# An antibody Fv against *Granulicella aggregans* alanyl-tRNA synthetase

The target, alanyl-tRNA synthetase or possibly one domain of it: MTDTRLTFTSQVTDIRLESRSGLAARWQIALEHTLFTSASSTGTLLAIAPSGARLEVPVLGVVEEDGTVWHIVDKPLTDGTEVTGTLAEFLA

The starting Fv: VH: EVKLEESGGGLVQPGGSMKLSCVASRFDLEFYSINWVRQSPEKGLEWVAQIGVKLENSATHYAESVKGRFTISRDDSKSSVYLQMNNLRAEDTGIYYCTGITFRNWGQGTLVTVSA VL: DIVMTQAAPSVPVTPGESVSISCRSSKSLLNSNGYNQLYWFLQRPGQSPQLLIYRATYRKSGVPDRFSGSGSGTAFTLRISRVEAEDVGVYYCMQGFELPYTFGAGTKLELK

Predicted complex (target, then binder):
Amino acid sequence: MTDTRLTFTSQVTDIRLESRSGLAARWQIALEHTLFTSASSTGTLLAIAPSGARLEVPVLGVVEEDGTVWHIVDKPLTDGTEVTGTLAEFLA
Amino acid sequence: EVKLEESGGGLVQPGGSMKLSCVASRFDLEFYSINWVRQSPEKGLEWVAQIGVKLENSATHYAESVKGRFTISRDDSKSSVYLQMNNLRAEDTGIYYCTGITFRNWGQGTLVTVSA
Amino acid sequence: DIVMTQAAPSVPVTPGESVSISCRSSKSLLNSNGYNQLYWFLQRPGQSPQLLIYRATYRKSGVPDRFSGSGSGTAFTLRISRVEAEDVGVYYCMQGFELPYTFGAGTKLELK
């Protein structure tokens, strides 16, 4: 069987700095719609910048806070960025 | 909660100038493109100007009706976007809102009245 | 510039009824990625516009499921099933397909 990982499309709706240490930084991003949960918390976001540039950003985990799922990433994504999410796990 | 607050509106004579501010709180403005949208009884809701993020070189865009008279700018260190309005006309009267490029977050609006 | 037309300036409604609000654009809003760049807003009296629907059919998070958007290309509809008192206000469509972004003139929903 080929790759059957769950995918979805969404937009970035918020971003906040989680930490910055030397050259490494972590951000948390909110999406309008997401399939990531605390149980299925890793995967990737394929981001398409307004310029058309593509950037694949690992999702390192999630934080659920007041009904919002915050995706932990190592690169910032701006408000309105179109993304395609791919979960690391194939089955619910 | 993401919050945008406009300020700087008021009464001004035709030909005058005014500067509006849009202050962001509870989010990092540097990751947001911002629009100004105005509302008047005569023209309804009208997009006015947009400023992009640093990745877009803070690119600016203007409605034809304000081009050359209005200047949008940003100062991310102060979490602020500005609209400098020069050579104001009666048709510039309205409530001015700042809002993000996804239109999910709107300020409360600030009233600009241009009257002789 | 793309002209956005909302033919009905107002729609009276009885609580519990369903209503539809129409919006037409002078140019197709379907982009090369297959998304219609059509937004619906509600403006309640004394408030700023608030987003209800984006990409013609997608509800913003937190918007009740009694609001739904449909249509493609140049013709779009906002449906409100089982209207409630808090739904009163003016409904605007907007195209985000190209600058300058342009709005419809609004459709006022009034309880009768």
């Amino acid at each position: 069987m080929t790759d059957t990982r769950l995918t979805f499309t969404s937009q970035v709706t918020d971003i906040r700095l989680e930490s910055r240490s030397g050259l490494a930084a972590r951000w948390q991003i909110a999406l309008e719609h997401t399939l990531f949960t605390s149980a299925s918390s890793t995967g990737t976001l394929l981001a398409i910048a307004p310029s058309g540039a593509r950037l694949e950003v690992p999702v390192l985990g999630v934080v659920e806070e007041d009904g919002t799922v915050w995706h932990i990433v190592d690169k910032p994504l701006t408000d309105g960025t179109e993304v395609t999410g791919t979960l690391a796990e194939f089955l619910a | 909660e993401v919050k945008l607050e406009e300020s700087g509106g008021g009464l001004v004579q035709p030909g005058g100038s005014m500067k509006l501010s849009c202050v962001a709180s509870r989010f990092d403005l540097e990751f947001y493109s911002i629009n100004w949208v105005r509302q008047s009884p005569e023209k309804g809701l009208e997009w006015v100007a947009q400023i992009g993020v640093k990745l877009e070189n803070s690119a600016t865009h203007y409605a034809e009706s304000v081009k050359g008279r209005f200047t949008i700018s940003r100062d991310d260190s102060k979490s602020s976007v500005y609209l400098q309005m020069n050579n104001l006309r009666a048709e510039d009267t309205g409530i001015y809102y700042c809002t993000g490029i996804t239109f999910r977050n709107w300020g409360q609006g600030t009233l600009v009245t241009v009257s002789a | 510039d793309i002209v956005m037309t909302q033919a009905a300036p107002s729609v009276p409604v009885t609580p519990g009824e369903s209503v539809s609000i129409s919006c037409r654009s002078s140019k197709s809003l379907l982009n090369s990625n297959g998304y219609n760049q059509l937004y619906w807003f509600l403006q309640r009296p004394g408030q700023s516009p608030q987003l209800l629907i984006y990409r013609a059919t997608y509800r913003k998070s937190g918007v009740p499921d009694r609001f739904s958007g449909s249509g493609s290309g140049t013709a779009f509809t906002l449906r409100i099933s089982r209207v409630e008192a808090e739904d009163v206000g003016v409904y605007y469509c907007m195209q985000g397909f190209e600058l300058p972004y342009t709005f419809g003139a609004g459709t006022k929903l009034e309880l009768k």

The site comprises target strand residues, including Thr9 to Leu17, Trp27 and Glu82, and loops bearing Glu32, Pro76, Thr78 and Asp79. Numbering is sequential along each chain. Every structure and binding effect here is computed rather than measured. Each mutant is made from, and compared with, the best design so far, called the working design; its edits are dropped unless stated otherwise.

## Heavy CDR1 and CDR3

The binder is changed by glutamine in place of heavy Tyr32 and histidine in place of heavy Arg104, and binding is predicted to suffer. The tyrosine hydrogen-bonds to target Asp14 and the Thr13 backbone, while the arginine bonds to target Gln11 and forms a salt bridge with Glu32. The mutant cannot be placed reliably, so its contacts are unknown.

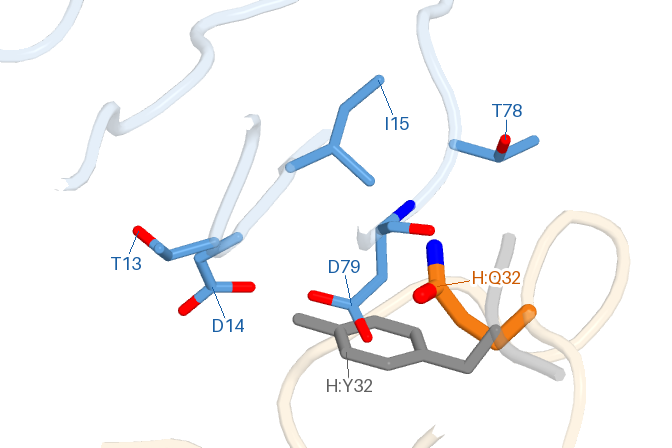
Glutamine (orange) in place of heavy Tyr32 (gray), overlaid on the earlier pose, with target Thr13, Asp14 and Asp79 (blue). Throughout, dashed lines are the polar contacts of just the one model drawn; the text goes by what most predictions agree on, which may be fewer bonds.

With isoleucine in place of heavy Phe31 and threonine in place of heavy Tyr32, modelled binding worsens greatly. The phenylalanine rests against target Ile15, Trp27, Pro76 and Thr78, a largely nonpolar patch. Smaller, branched side chains may cover less surface than the two rings, though no dependable pose confirms this.

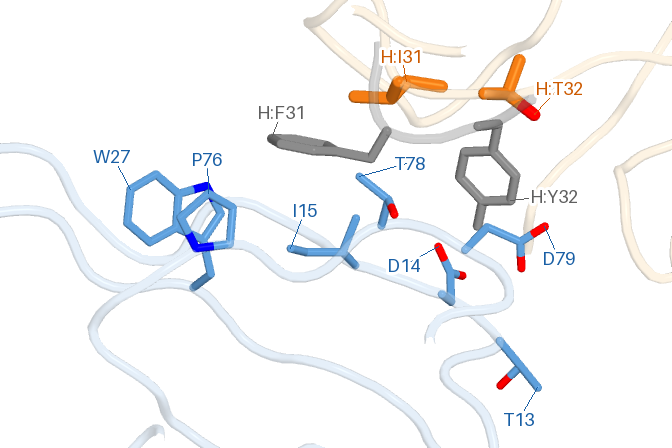
Heavy Ile31 and Thr32 overlaid on the earlier pose, with target Asp14, Ile15 and Trp27.

## The light-chain loops

The predicted effect of glutamate in place of light Gln37 and tyrosine in place of light Leu99, judged against the working design, is reduced binding. Neither original residue steadily touches the target and the new pose is uncertain, so contacts offer no explanation.

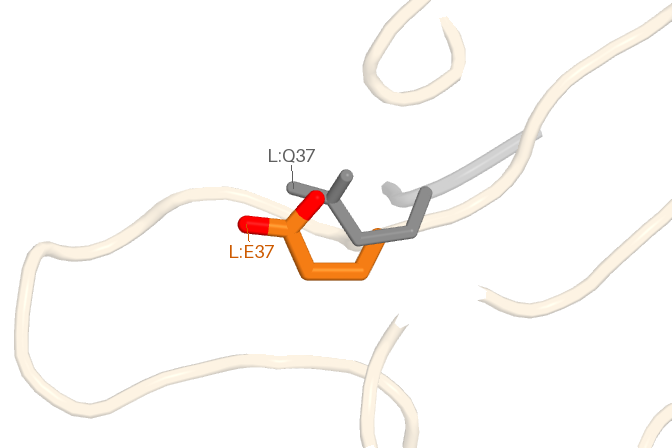
Glutamate in place of light Gln37, with no target residue close enough to draw.

The computed effect on binding of histidine in place of light Arg55 and phenylalanine in place of light Ser61 is neutral. Histidine stays against target Glu82 without the salt bridge, and phenylalanine keeps only the bond from its backbone to target Glu32. Gains elsewhere, including a hydrogen bond from light Tyr54 to target His33, may compensate.

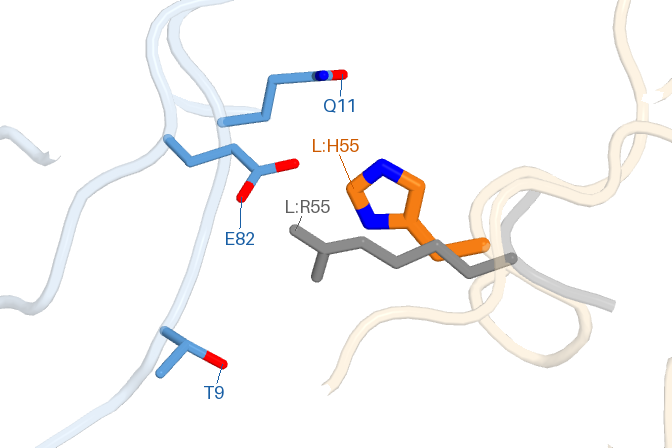
Histidine in place of light Arg55, with target Thr9, Gln11 and Glu82.

## The acidic residues and the nonpolar patch

Asparagine in place of heavy Arg104, with lysine in place of light Arg55, seems to hurt predicted binding. The arginines pair with target Glu32 and Glu82, respectively. Lysine keeps the charge with a shorter reach and asparagine drops it, but the pose is unresolved and neither edit can be singled out.

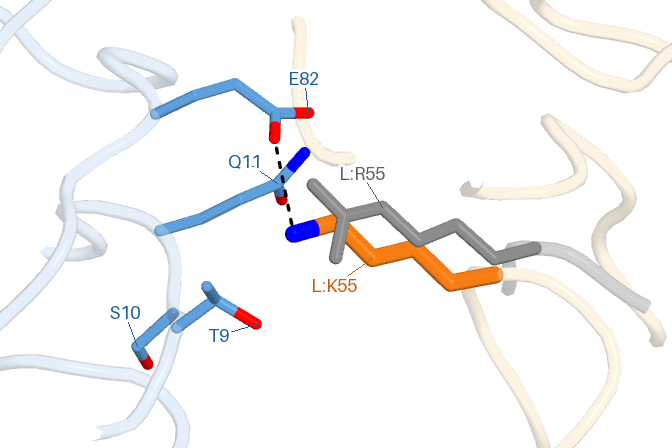
Lysine in place of light Arg55, with target Gln11 and Glu82.

The binder receives serine in place of heavy Tyr32 and leucine in place of light Arg55, and a predicted impairment follows. Serine may fall short of target Asp14, and leucine cannot form a salt bridge with Glu82, although the mutant's placement is uncertain.

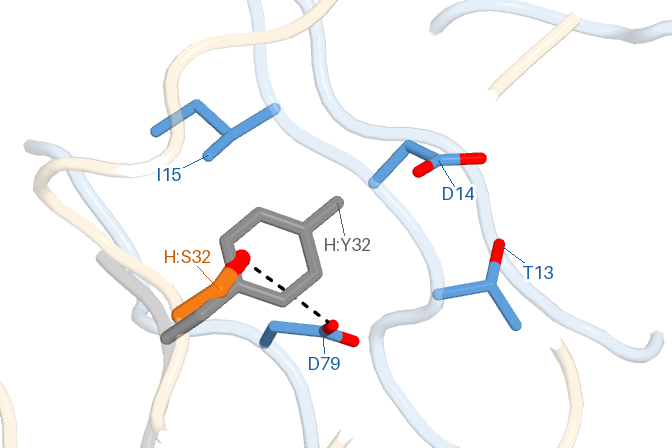
Serine in place of heavy Tyr32, with target Asp14 and Asp79.

With leucine in place of heavy Phe31 and glycine in place of heavy Arg104, computed binding worsens sharply. No trustworthy pose emerges. The loss may reflect removal of the ring beside target Trp27, added flexibility in heavy CDR3, or both.

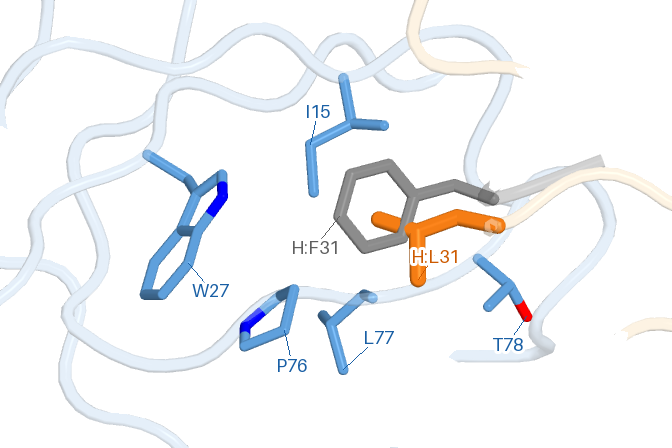
Heavy Leu31 overlaid on the earlier pose, with target Ile15, Trp27 and Pro76.

Judged against the working design, isoleucine in place of heavy Phe31 and threonine in place of light Tyr54 reduce predicted binding. One ring leaves the nonpolar patch and another leaves target Glu32; what the replacements touch is unresolved.

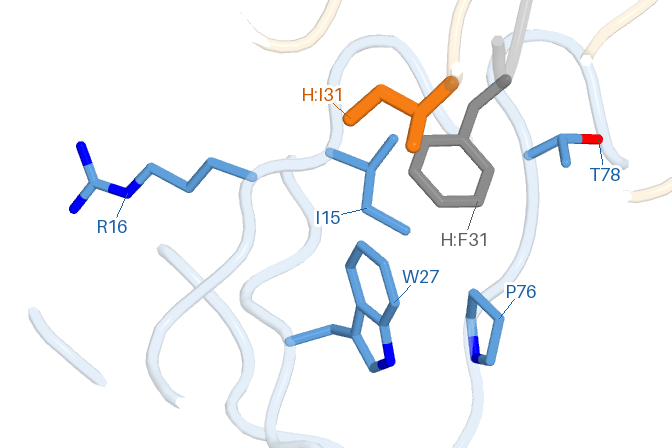
Isoleucine in place of heavy Phe31, with target Ile15, Trp27 and Pro76.

The modelled effect on binding of phenylalanine in place of light Tyr35 and threonine in place of light Tyr54 is positive. Lacking its hydroxyl, the ring trades a hydrogen bond to target Thr9 for packing against Thr9 and Glu82. The threonine only grazes target Gln11 and Glu32. Target Glu82 loses its salt bridge but gains hydrogen bonds from light Asn31 and Gln37. Both edits enter the working design, and tolerance of this threonine suggests that isoleucine was the previous mutant's liability.

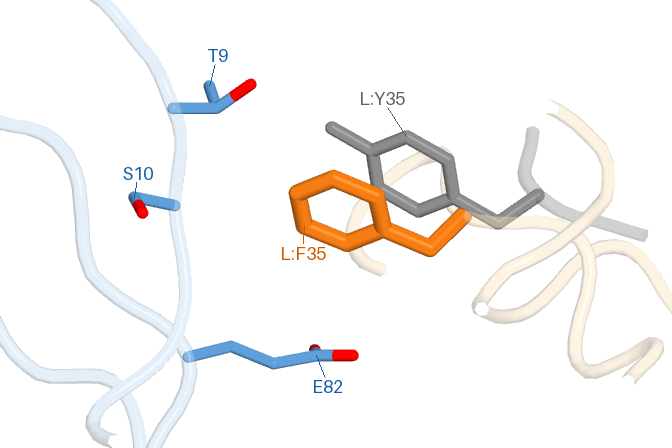
Phenylalanine in place of light Tyr35, with target Thr9, Ser10 and Glu82.

Aspartate in place of heavy Arg104, with proline in place of light Phe35, seems to hurt predicted binding severely. Aspartate may repel target Glu32, while proline removes the ring beside target Thr9 and could distort its loop. No reliable pose tests either idea.

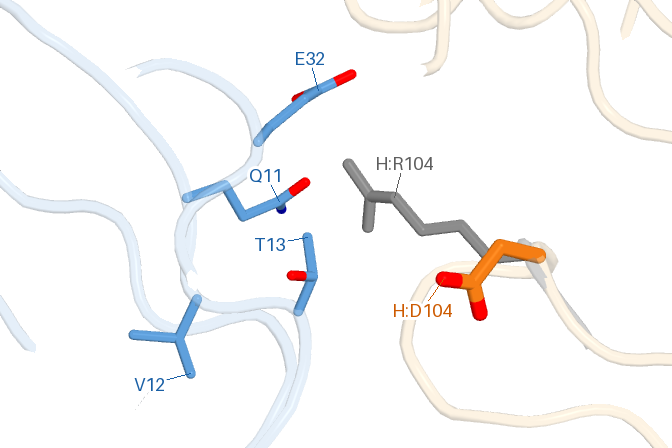
Heavy Asp104 overlaid on the earlier pose, with target Gln11, Thr13 and Glu32.

## The CDR1 loops and their surroundings

The binder is changed by tyrosine in place of heavy Phe31, histidine in place of heavy Tyr32, tyrosine in place of light Gln37 and asparagine in place of light Ser61. What follows is a predicted enhancement, and all four are kept. Heavy Tyr31 retains the backbone bond to target Asp79 and adds a hydrogen bond to Trp27. Heavy His32 bonds to target Asp79 as well as Asp14. Light Tyr37 preserves the bond to target Glu82, and light Asn61 engages target Glu32, which the serine no longer held. Rings bearing hydrogen-bond donors appear to suit this surface, though no edit is isolated.

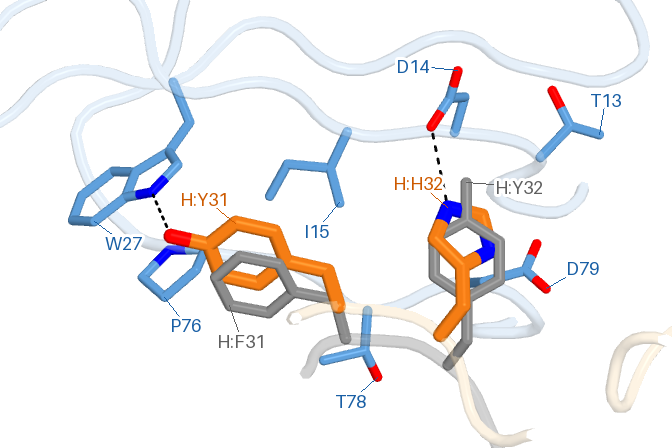
Heavy Tyr31 and His32 replacing phenylalanine and tyrosine, with target Asp14, Trp27 and Asp79.

With methionine in place of heavy Asp28 and leucine in place of light Phe97, modelled binding worsens. Methionine, like aspartate, lies against target Arg16 but offers no complementary charge, which may matter. Light position 97 makes no steady contact in either form.

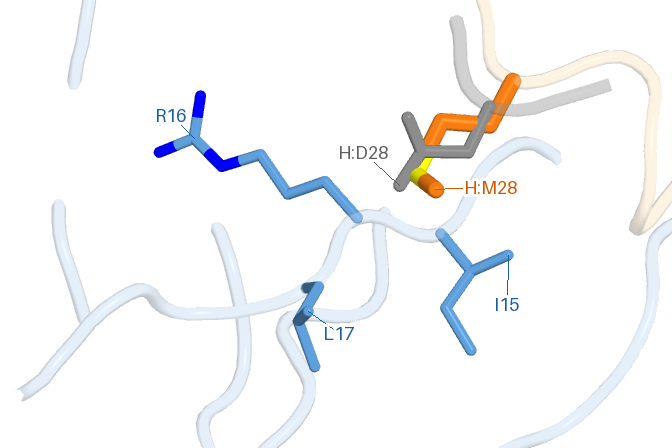
Methionine in place of heavy Asp28, with target Ile15, Arg16 and Leu17.

The effect of histidine in place of heavy Phe27, isoleucine in place of heavy Tyr31, glutamate in place of light Phe35 and valine in place of light Arg59 is a large reduction in computed binding. Isoleucine still touches target Ile15 and Trp27 but loses the hydrogen bonds to Trp27 and Asp79. Light Glu35 loses contact with target Glu82, plausibly through repulsion. The other edits remove only glancing contacts.

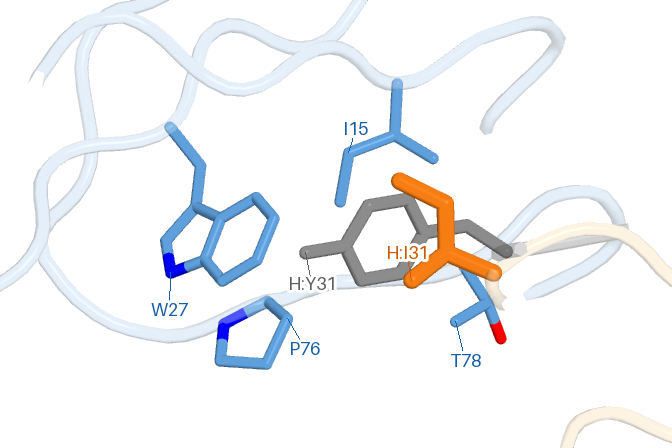
Isoleucine in place of heavy Tyr31, with target Ile15 and Trp27.

The predicted effect of phenylalanine in place of heavy Tyr31, lysine in place of heavy His32, aspartate in place of light Asn31 and serine in place of light Asn61 is negative. Lysine forms a salt bridge with target Asp14, but the side-chain hydrogen bonds to Trp27 and Asp79 disappear. Serine lets go of target Glu32, and the new aspartate sits near the like-charged target Glu82, probably at a cost.

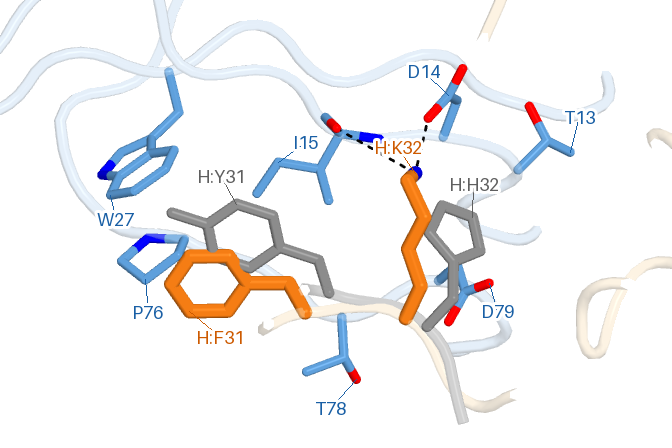
Heavy Phe31 and Lys32 replacing tyrosine and histidine, with target Asp14, Trp27 and Asp79.

Tyrosine in place of heavy Phe27, with tryptophan in place of light Tyr37, seems not to matter for modelled binding. Heavy position 27 remains peripheral. Tryptophan keeps the bond to target Glu82 and adds packing there and at Gln11, perhaps offset by contacts lost from heavy CDR3.

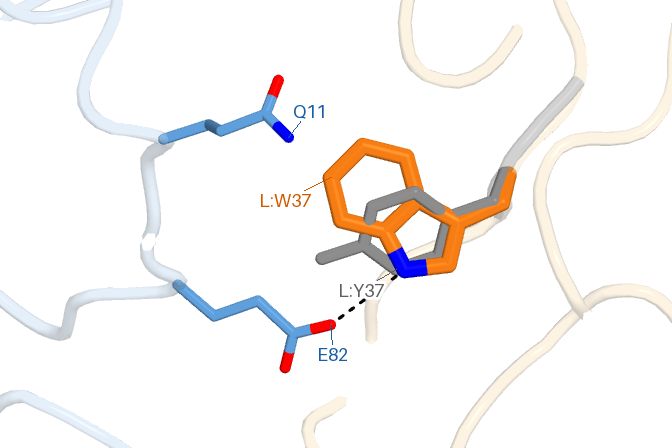
Tryptophan in place of light Tyr37, with target Gln11 and Glu82 and the old binder overlaid on the new pose.

The binder receives valine in place of heavy Tyr31 and isoleucine in place of light Asn31, and a large predicted impairment follows. Valine reaches only target Ile15, giving up Trp27 and Asp79. The isoleucine's closer contact with target Pro50 apparently cannot compensate.

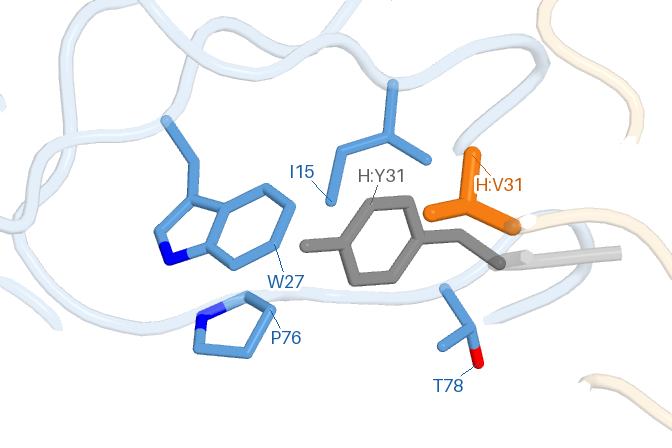
Valine in place of heavy Tyr31, with target Ile15 and Trp27.

## Heavy CDR2 and CDR3

With arginine in place of heavy Gly52 and asparagine in place of heavy Arg104, computed binding improves greatly, and both edits are kept. Local contacts do not explain this: the new arginine has no steady partner on the target, and asparagine retains target Thr13 while losing Gln11 and Glu32. The interface may resettle, since heavy Lys3 now pairs with target Asp14 and heavy Thr102 hydrogen-bonds to target Asp79. The same asparagine appears in an earlier losing mutant, so credit belongs to the pair in this background.

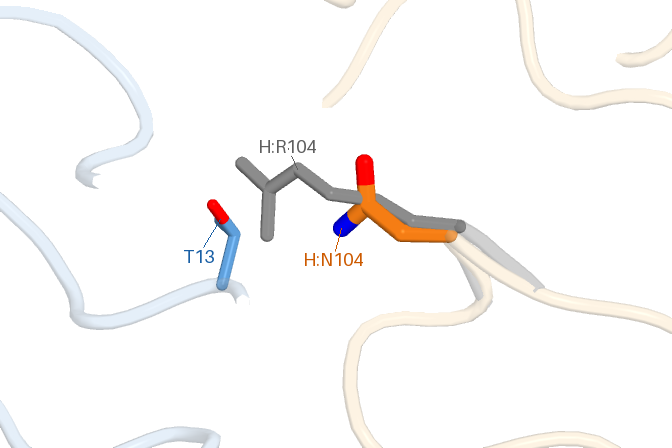
Asparagine in place of heavy Arg104, with target Thr13 and the old binder overlaid on the new pose.

## The whole interface

This mutant is the best overall, predicted to bind far better than the start, with moderate confidence in its interface.

Its sequence: VH: EVKLEESGGGLVQPGGSMKLSCVASRFDLEYHSINWVRQSPEKGLEWVAQIRVKLENSATHYAESVKGRFTISRDDSKSSVYLQMNNLRAEDTGIYYCTGITFNNWGQGTLVTVSA VL: DIVMTQAAPSVPVTPGESVSISCRSSKSLLNSNGFNYLYWFLQRPGQSPQLLITRATYRKNGVPDRFSGSGSGTAFTLRISRVEAEDVGVYYCMQGFELPYTFGAGTKLELK

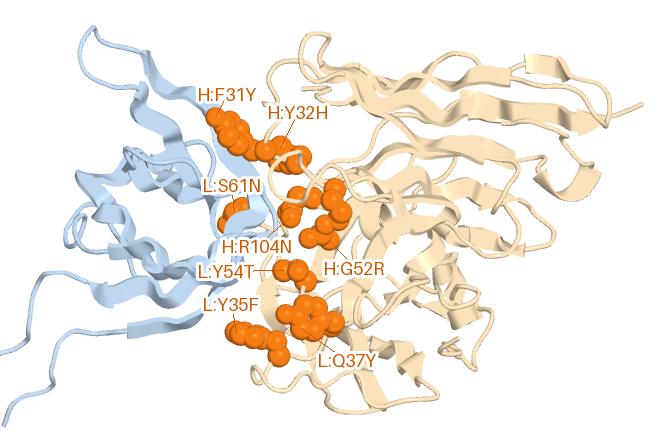
The final complex, with the target pale blue, the binder pale orange and side chains changed from the start as orange spheres.

The predictions most consistently favor an aromatic ring at heavy position 31, covering target Ile15, Trp27, Pro76 and Thr78; tyrosine adds a bond to Trp27. On evidence from combined edits, they also favor histidine at heavy 32 between target Asp14 and Asp79, aspartate at heavy 28 beside target Arg16, phenylalanine at light 35 against target Thr9, and an aromatic hydrogen-bond donor at light 37 for target Glu82. Light Arg55 pairs with target Glu32 and Glu82, while heavy 104 can be neutral, at least alongside heavy Arg52. The predictions disfavor aliphatic side chains at heavy 31 and new acidic groups near target Glu32 or Glu82.